# Mutating an antibody Fv against an ArsR family regulator

The starting design is an antibody Fv modelled against a DNA-binding ArsR family transcriptional regulator from Microbacterium.

Target: MMQASIIGHLRRHPAQTRAEIAEALEVPPLTVFNGLEKLLAANLIIADPPRDVAKRGQRVRYSVDDAAVTEMVMRLNQVLGEF

Starting design: VH: EVQLVESGGGLIQPGGSLRLSCAASGLIFSRKAMSWVRQAPGKGLEWVSVIEVDGSTYYADSVKGRFTISRDNSKNTLYLQMNSLRAEDTAVYYCARTQAINDSWGQGTLVTVSS VL: DIQMTQSPSSLSASVGDRVTITCQASQDIRDMLNWYQQKPGKAPKLLIYDFTALQTGVPSRFSGSGSGTDFTFTISSLQPEDIATYYCQQVYESPYTFGQGTRLEIK

Modelled complex:
């Protein structure tokens, strides 16, 4: 899954741009863009700066919100009865 | 070092066919999207076609239905089959990797379509 | 298809001048824009990717800026070896269209 690959990569290499992620995963830029959109909507990654306040010429860098990911996994385990 | 070498260009009459080849080295060819870009004499760059890593192909409207991009990963070779050639197809054709941080271009091969 | 409009089509400038070239996309390309230099008789060469990032080995006098649909390419102090034609290309979605080019000459 593209989203999981992005999270795995960003955990090893935080604060990367879309282009750096796409190069590392060897996938088209639009594929990474779409994956980042989904991860932002799920609040699993942080954009710095946030996309809506990025200045002209400023590139956005992405990092994993590790607490959010851990909470999601723990909540999923509770629902499924896994420990 | 990445090297891309085009071949197969030449003089052809309108309505004819040509197949261009691009031999690639110095990269993991099967993991790269590959493109053809052309440039008519004295004119600008025109994107022609791409073959993505997953095998999906896309074409400029000006060549759709007449040109076919393909690749042979075992030979590290990109192809462009050009059918129903027209005078406006006259150009230098570049094999390129242009949707990545590290671009690569061949030196180009000239296709001339003339009566 | 996304149209890329470059301005100007050509310009002359003196060594040491600041040169600015613009590229406008017909729709938002999410800053997925490259700038290329092409010298006569040669294949194009990537100078700037991801709208502002300099390719390895590209001198710092070259820079890119912009956002969304409006992008600029700047040479802060023109050098004689910068005589070339410059192209933008959107790499957001196929067909990955180029601008028509800007021919740069030295006075």
């Amino acid at each position: 899954m593209m989203q999981a690959s992005i999270i795995g990569h960003l955990r090893r290499h935080p604060a990367q741009t879309r282009a750096e992620i796409a190069e590392a995963l060897e996938v088209p830029p639009l594929t990474v863009f779409n994956g980042l959109e989904k991860l932002l909507a799920a609040n699993l990654i942080i954009a710095d700066p946030p996309r809506d306040v990025a200045k002209r010429g400023q590139r956005v860098r992405y990092s994993v919100d590790d607490a959010a990911v851990t909470e999601m996994v723990m909540r999923l385990n509770q629902v499924l009865g896994e420990f | 070092e990445v090297q891309l070498v085009e071949s197969g260009g030449g003089l052809i009459q309108p309505g004819g066919s040509l197949r261009l080849s691009c031999a690639a080295s110095g990269l993991i060819f099967s993991r790269k999207a590959m493109s053809w870009v052309r440039q008519a004499p004295g004119k600008g760059l025109e994107w022609v076609s791409v073959i993505e890593v997953d095998g999906s192909t896309y074409y400029a409207d000006s060549v759709k239905g007449r040109f076919t991009i393909s690749r042979d990963n075992s030979k590290n070779t990109l192809y462009l089959q050009m059918n129903s050639l027209r005078a406006e197809d006259t150009a230098v054709y570049y094999c390129a990797r242009t949707q990545a941080i590290n671009d690569s271009w061949g030196q180009g091969t000239l296709v001339t379509v003339s009566s | 298809d996304i149209q890329m409009t470059q301005s100007p089509s050509s310009l002359s400038a003196s060594v040491g001048d600041r040169v600015t070239i613009t590229c406008q996309a017909s729709q938002d390309i999410r800053d997925m824009l490259n700038w290329y230099q092409q010298k006569p008789g040669k294949a194009p060469k990537l100078l700037i990717y991801d709208f502002t990032a300099l390719q390895t080995g590209v001198p710092s006098r070259f820079s890119g800026s912009g956002s969304g649909t409006d992008f600029t390419f700047t040479i802060s102090s023109l050098q004689p070896e910068d005589i070339a034609t410059y192209y933008c290309q959107q790499v957001y979605e196929s067909p990955y269209t180029f601008g028509q080019g800007t021919r740069l000459e030295i006075k």

Binder residues carry the prefix HC (heavy chain) or LC (light chain), and unprefixed residues belong to the target. Numbering runs sequentially along each chain. All structures and outcomes are computed, and none is confirmed by experiment.

The heavy chain faces an acidic patch: HC R31 and HC K32 form salt bridges with E26, while HC N102 and the HC I101 backbone hydrogen-bond to E23. The light chain meets the basic R18, R56 and R59 and covers the hydrophobic P29, L30 and F33. Each variant is compared with the reference, the best design so far.

## HC R31K/I101L and LC D50M/T52L

HC R31 pairs with E26, and HC I101 rests on A19 and E23. LC D50 bridges R18 and R59, and LC T52 hydrogen-bonds to R59. These mutations greatly weaken predicted binding, leaving no reliable pose. Losing the aspartate's charge is one plausible cause.

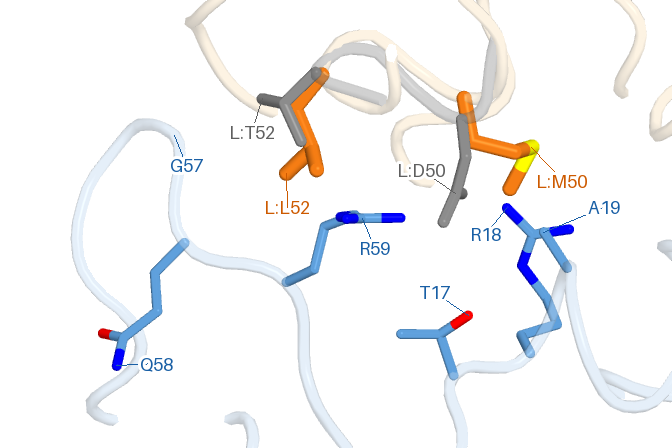
LC D50M/T52L is overlaid on the reference pose near R18 and R59, with old side chains gray, new ones orange and target residues blue. These views use one predicted model apiece and draw its polar contacts as dashes; some don't hold up in repeat predictions, and the text doesn't count them.

## HC R31Q/A100E and LC R30K/Y92S

HC R31 pairs with E26, HC A100 grazes E23, LC R30 lies against F33, and LC Y92 covers L30. Predicted binding drops sharply, and the binder's placement becomes uncertain. The new glutamate may repel E23, though its effect is not isolated.

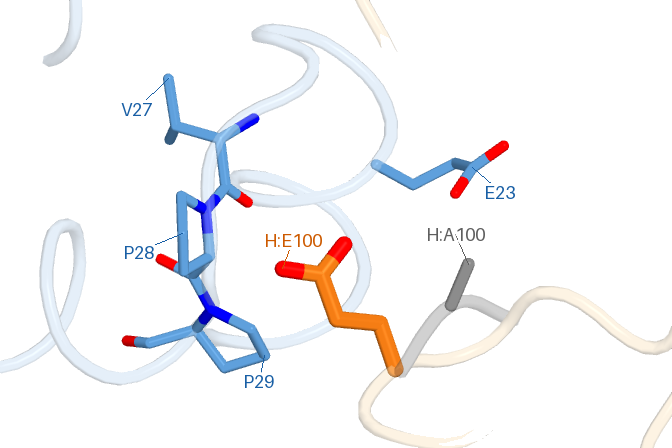
HC A100E is shown with E23, V27, P28 and P29.

## HC R97W/N102H and LC D50S/T52S

HC R97 brushes E23, which HC N102 hydrogen-bonds. LC D50 pairs with R18 and R59, and LC T52 contacts G57 and R59. The variant is expected to bind far worse and has no dependable pose. Polar contacts may be failing on both chains.

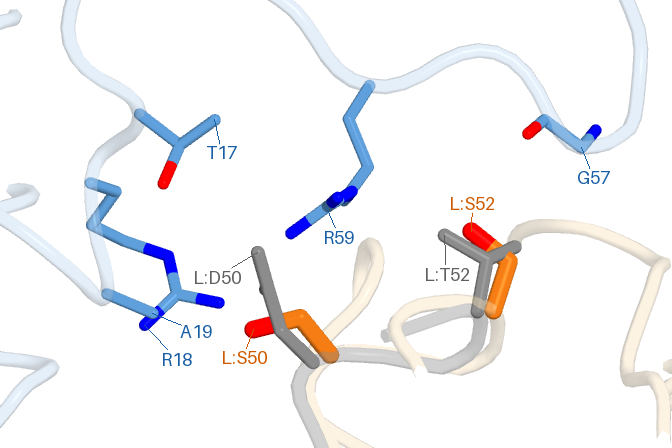
LC D50S/T52S is overlaid on the reference pose near R18, G57 and R59.

## HC R31I and LC A53Y

HC R31 forms a salt bridge with E26, and LC A53 just reaches R59. With these mutations, the modelled association deteriorates badly, and no clear placement emerges. Either a hydrophobic residue beside E26 or a bulky ring near R59 could be responsible.

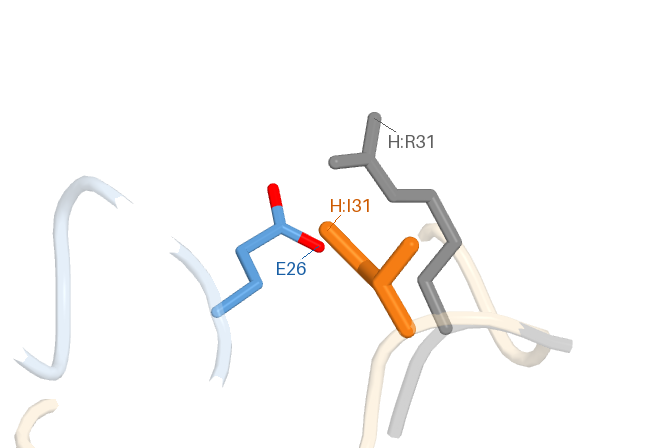
HC R31I is overlaid on the reference pose beside E26.

## LC Y49M/D50K

LC Y49 lightly touches A19, while LC D50 bridges R18 and R59. Affinity is estimated to be far below that of the reference. No trustworthy pose is available, but lysine would probably repel the arginines that aspartate attracts.

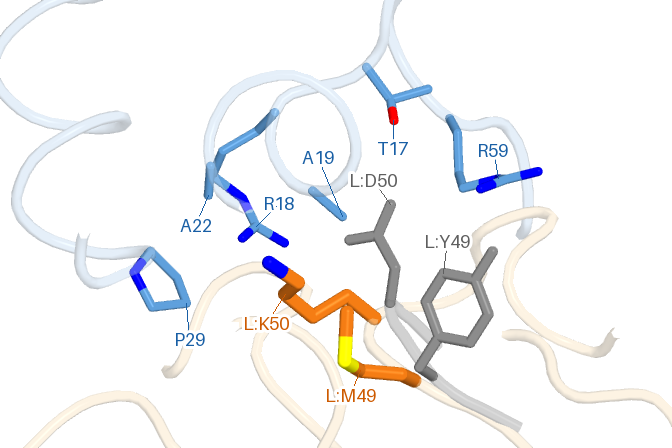
LC Y49M/D50K is overlaid on the reference pose near R18, A19 and R59.

## HC R31K and LC S94Y

HC R31 pairs with E26, whereas LC S94 has no steady target contact. The mutations strengthen predicted binding, and both carry forward into the new reference.

HC K31 only grazes E26, and LC Y94 brushes P28. HC K32 loses its salt bridge to E26, but HC R97 gains one and HC V53 settles against that glutamate. LC D50 and LC F51 no longer press against R59. The benefit may come from this rearrangement, since neither new side chain touches much.

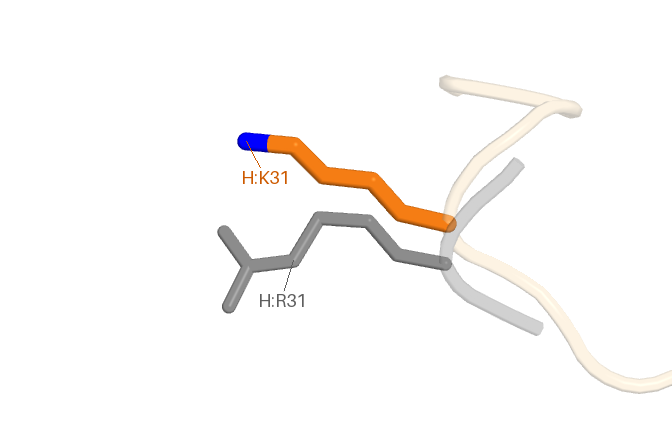
HC R31K is shown with the old binder laid onto the new pose and no target residue close enough to draw.

## HC A33I and LC T52V

HC A33 makes marginal contact with E26, as LC T52 now does with G57. Predicted binding goes up, and this variant becomes the reference.

HC I33 lies across E26, V27 and P28 and makes a backbone hydrogen bond to E26. LC V52 fits against G57. Both branched, nonpolar side chains appear to fit the target's loops more closely, so neither takes sole credit.

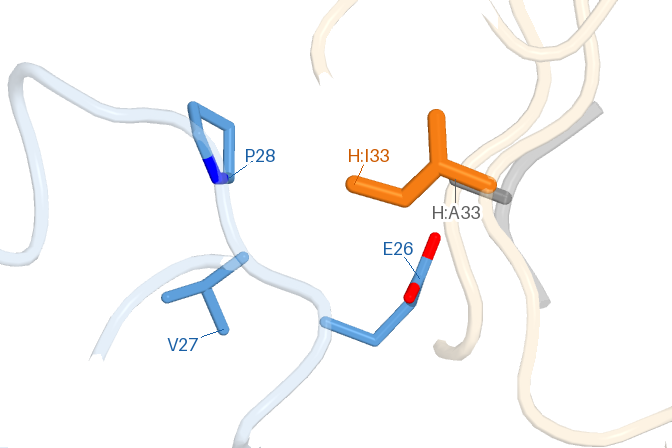
HC A33I is shown with E26, V27 and P28.

## HC Q99N and LC Y96L

HC Q99 hydrogen-bonds to E26, and LC Y96 skims P28 and P29. The variant is predicted to bind far worse.

HC N99 keeps only glancing contacts, and LC L96 has no steady ones. Although contacts with R18, A19 and E23 appear elsewhere, LC D31, LC F51 and LC G68 lose interactions with R56. Asparagine may be too short to hold E26, and the smaller leucine may help the binder shift.

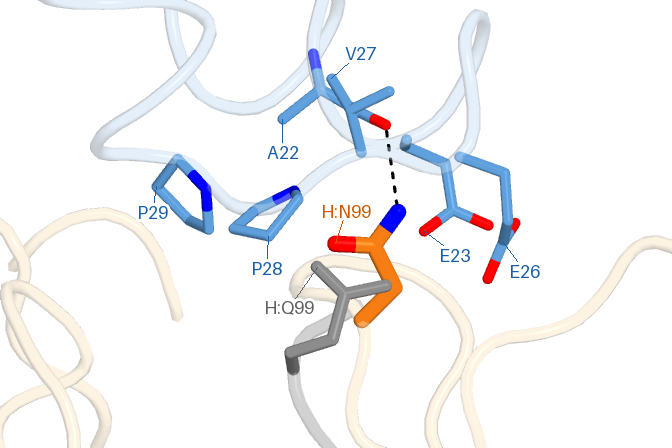
HC Q99N is shown with A22, E23, E26 and V27.

## HC I33G/R97H and LC Y49H/V52T

HC I33 covers E26 through P28, and HC R97 now bridges E23 and E26. LC Y49 rests on A19, and LC V52 on G57. The modelled association deteriorates severely, with no settled pose. Glycine removes a packing surface and histidine is mostly uncharged, so both heavy-chain mutations are plausible causes.

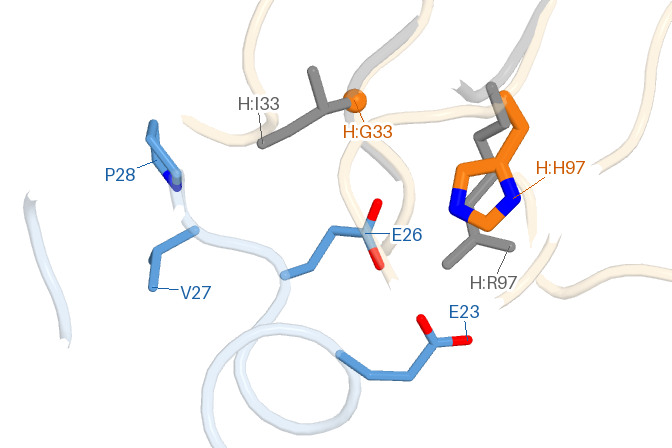
HC I33G/R97H is overlaid on the reference pose near E23, E26, V27 and P28.

## HC R97K and LC D50P

HC R97 pairs with E23 and E26, and LC D50 with R18. Estimated affinity falls far below that of the reference, and the pose is uncertain. Lysine keeps the charge but may not span both glutamates, while proline removes an acid and could distort CDR-L2.

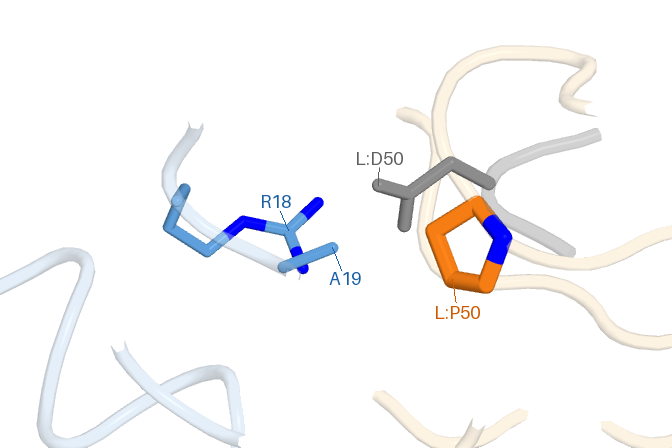
LC D50P is overlaid on the reference pose near R18 and A19.

## HC I101D and LC V52L

HC I101 lies along A19, E20 and E23, with a backbone hydrogen bond to E23. LC V52 sits against G57. These mutations weaken predicted binding.

HC D101 scarcely reaches E23, while LC L52 contacts both G57 and R59. HC Q99 and HC A100 gain contacts, but the salt bridges from HC R97 to E23 and LC D31 to R56 disappear. Aspartate probably suits this acidic helix poorly, though the leucine may also contribute.

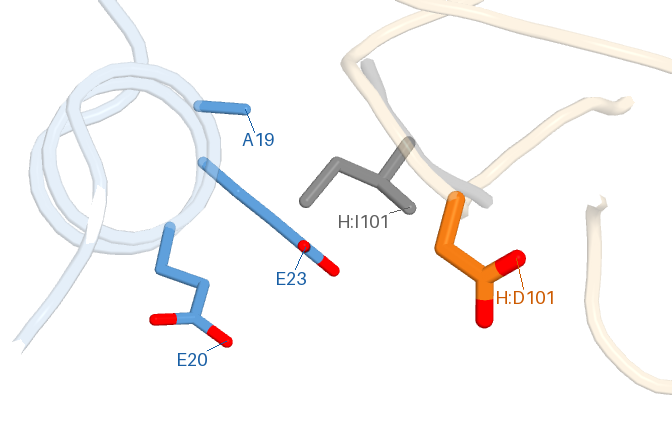
HC I101D is shown with A19, E20 and E23.

## HC F29V/E52L and LC M32F/A53S

LC M32 sits among R18, P29, L30 and F33, and HC E52 grazes P28. Neither HC F29 nor LC A53 makes steady contact. Predicted binding rises, and all four mutations enter the reference.

LC F32 keeps the methionine's partners, HC L52 still grazes P28, LC S53 brushes R59, and HC V29 makes no steady contact. LC G68 loses its backbone hydrogen bond to R56. A rigid ring may fill the hydrophobic patch better, but the contacts alone do not explain the gain.

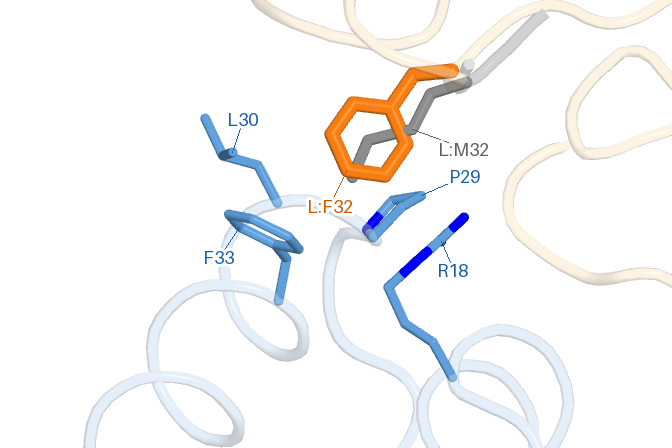
LC M32F is shown with R18, P29, L30 and F33.

## HC L52Q and LC F32R

HC L52 lightly touches P28, and LC F32 nestles among R18, P29, L30 and F33. The variant is expected to bind far worse and cannot be placed reliably. Arginine likely fits poorly because it brings positive charge onto a nonpolar surface beside R18.

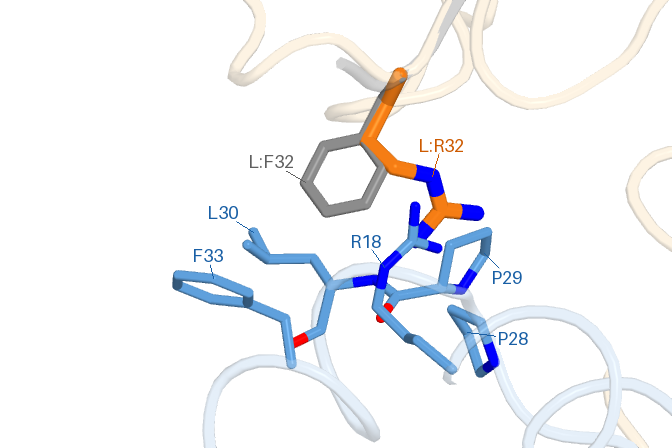
LC F32R is overlaid on the reference pose near R18, P29, L30 and F33.

## HC K32S and LC Y49D

HC K32 leans on E26, and LC Y49 on A19. With this pair, the computed association deteriorates sharply and lacks a clear pose. Both replacements are shorter and make the binder more negative near acidic target residues, so packing and electrostatics may suffer together.

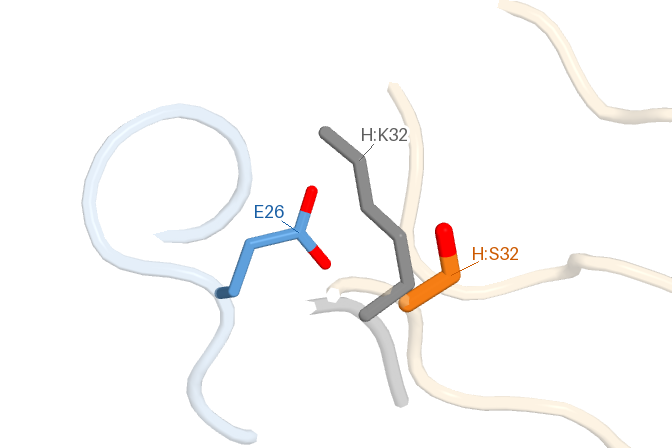
HC K32S is shown with E26.

## HC L52Q/R97N and LC F32Y/V91E

HC R97 bridges E23 and E26, and LC F32 covers the patch around F33. HC L52 and LC V91 skim P28 and P29, respectively. Affinity is estimated to be far lower than the reference's, with no dependable placement. Lost salt bridges or added polarity near the prolines could explain this, and the tyrosine cannot be judged separately.

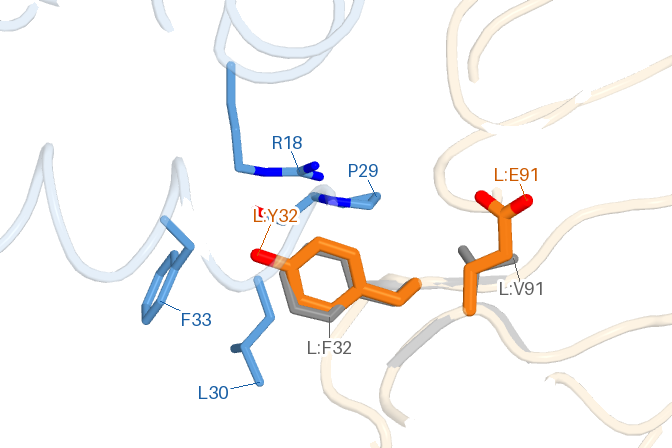
LC F32Y/V91E is overlaid on the reference pose near R18, P29, L30 and F33.

## LC R30I/F51A/S53N/Y92F

LC R30 contacts F33, LC F51 lies against R56 and G57, LC S53 brushes R59, and LC Y92 covers L30. The mutations leave predicted binding about as it is, so the reference stays.

LC I30, LC N53 and LC F92 keep the same partners, while LC A51 loses steady contact. HC Q99 gains contacts with A22 as HC A100 and HC I101 give up some with E23. Packing against F33 and L30 apparently needs neither the arginine's charge nor the tyrosine's hydroxyl.

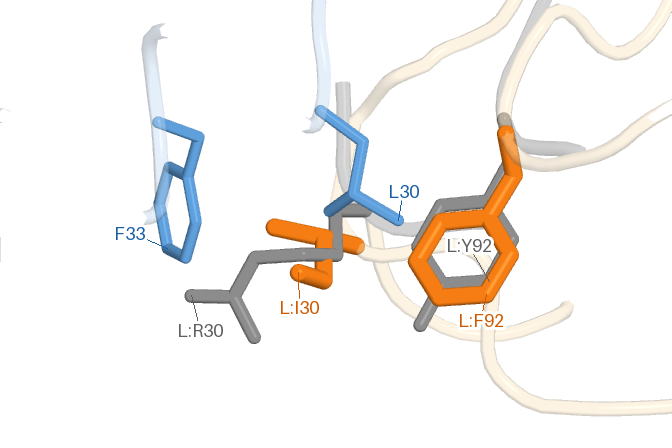
LC R30I/Y92F is shown with L30 and F33.

## LC F51A/Y92F

In the reference, LC F51 rests on R56 and G57, and LC Y92 on L30. Predicted binding stays roughly level, and the mutations are not kept.

Again LC F92 holds L30, LC A51 loses contact, and the heavy-chain contacts around A22 and E23 rearrange. The LC F51 ring seems dispensable here, unless the other changes offset its loss.

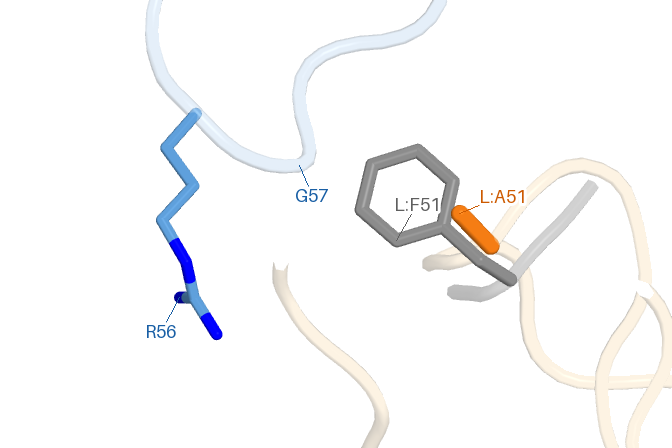
LC F51A is shown with R56 and G57.

## The final design

The best design carries HC F29V/R31K/A33I/E52L and LC M32F/T52V/A53S/S94Y. It is predicted to bind far better than the starting design, and its interface is modelled with confidence.

Final design: VH: EVQLVESGGGLIQPGGSLRLSCAASGLIVSKKIMSWVRQAPGKGLEWVSVILVDGSTYYADSVKGRFTISRDNSKNTLYLQMNSLRAEDTAVYYCARTQAINDSWGQGTLVTVSS VL: DIQMTQSPSSLSASVGDRVTITCQASQDIRDFLNWYQQKPGKAPKLLIYDFVSLQTGVPSRFSGSGSGTDFTFTISSLQPEDIATYYCQQVYEYPYTFGQGTRLEIK

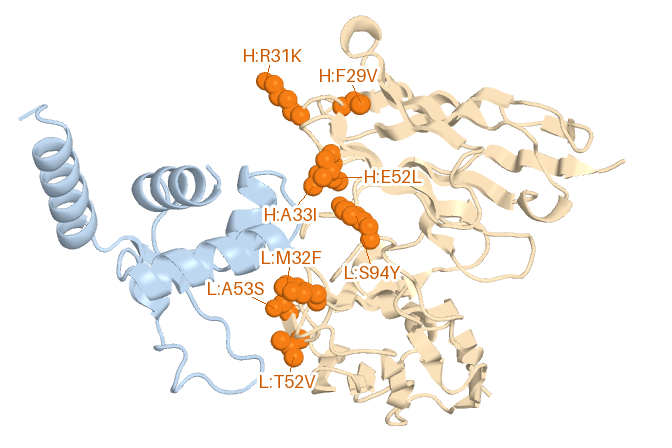
The final complex is shown with the target pale blue, the binder pale orange and side chains that differ from the start as orange spheres.

## What this target wants from a binder

The predictions favor matching charges in two places: arginine at HC 97 for E23 and E26, and aspartate at LC 50 for R18. Every variant replacing either is predicted to bind far worse, although each also carries other mutations. Glutamine at HC 99 and asparagine at HC 102 offer hydrogen-bonding groups to the acidic patch, with lysine at HC 32 alongside.

Around these charges, the predictions favor close nonpolar packing: isoleucine at HC 33 on the E26–V27 loop, isoleucine at HC 101 along the A19–E23 helix, and phenylalanine at LC 32 against P29, L30 and F33. Valine at LC 52 suits G57, tyrosine at LC 49 covers A19, and either tyrosine or phenylalanine at LC 92 covers L30. LC 30 and LC 51 appear more forgiving.

The predictions argue against acids near E20, E23 and E26, positive charge beside R18, charged groups on the hydrophobic patch, and shortening the side chains that hold E26. Because the mutations come in groups, each single-position preference remains an inference.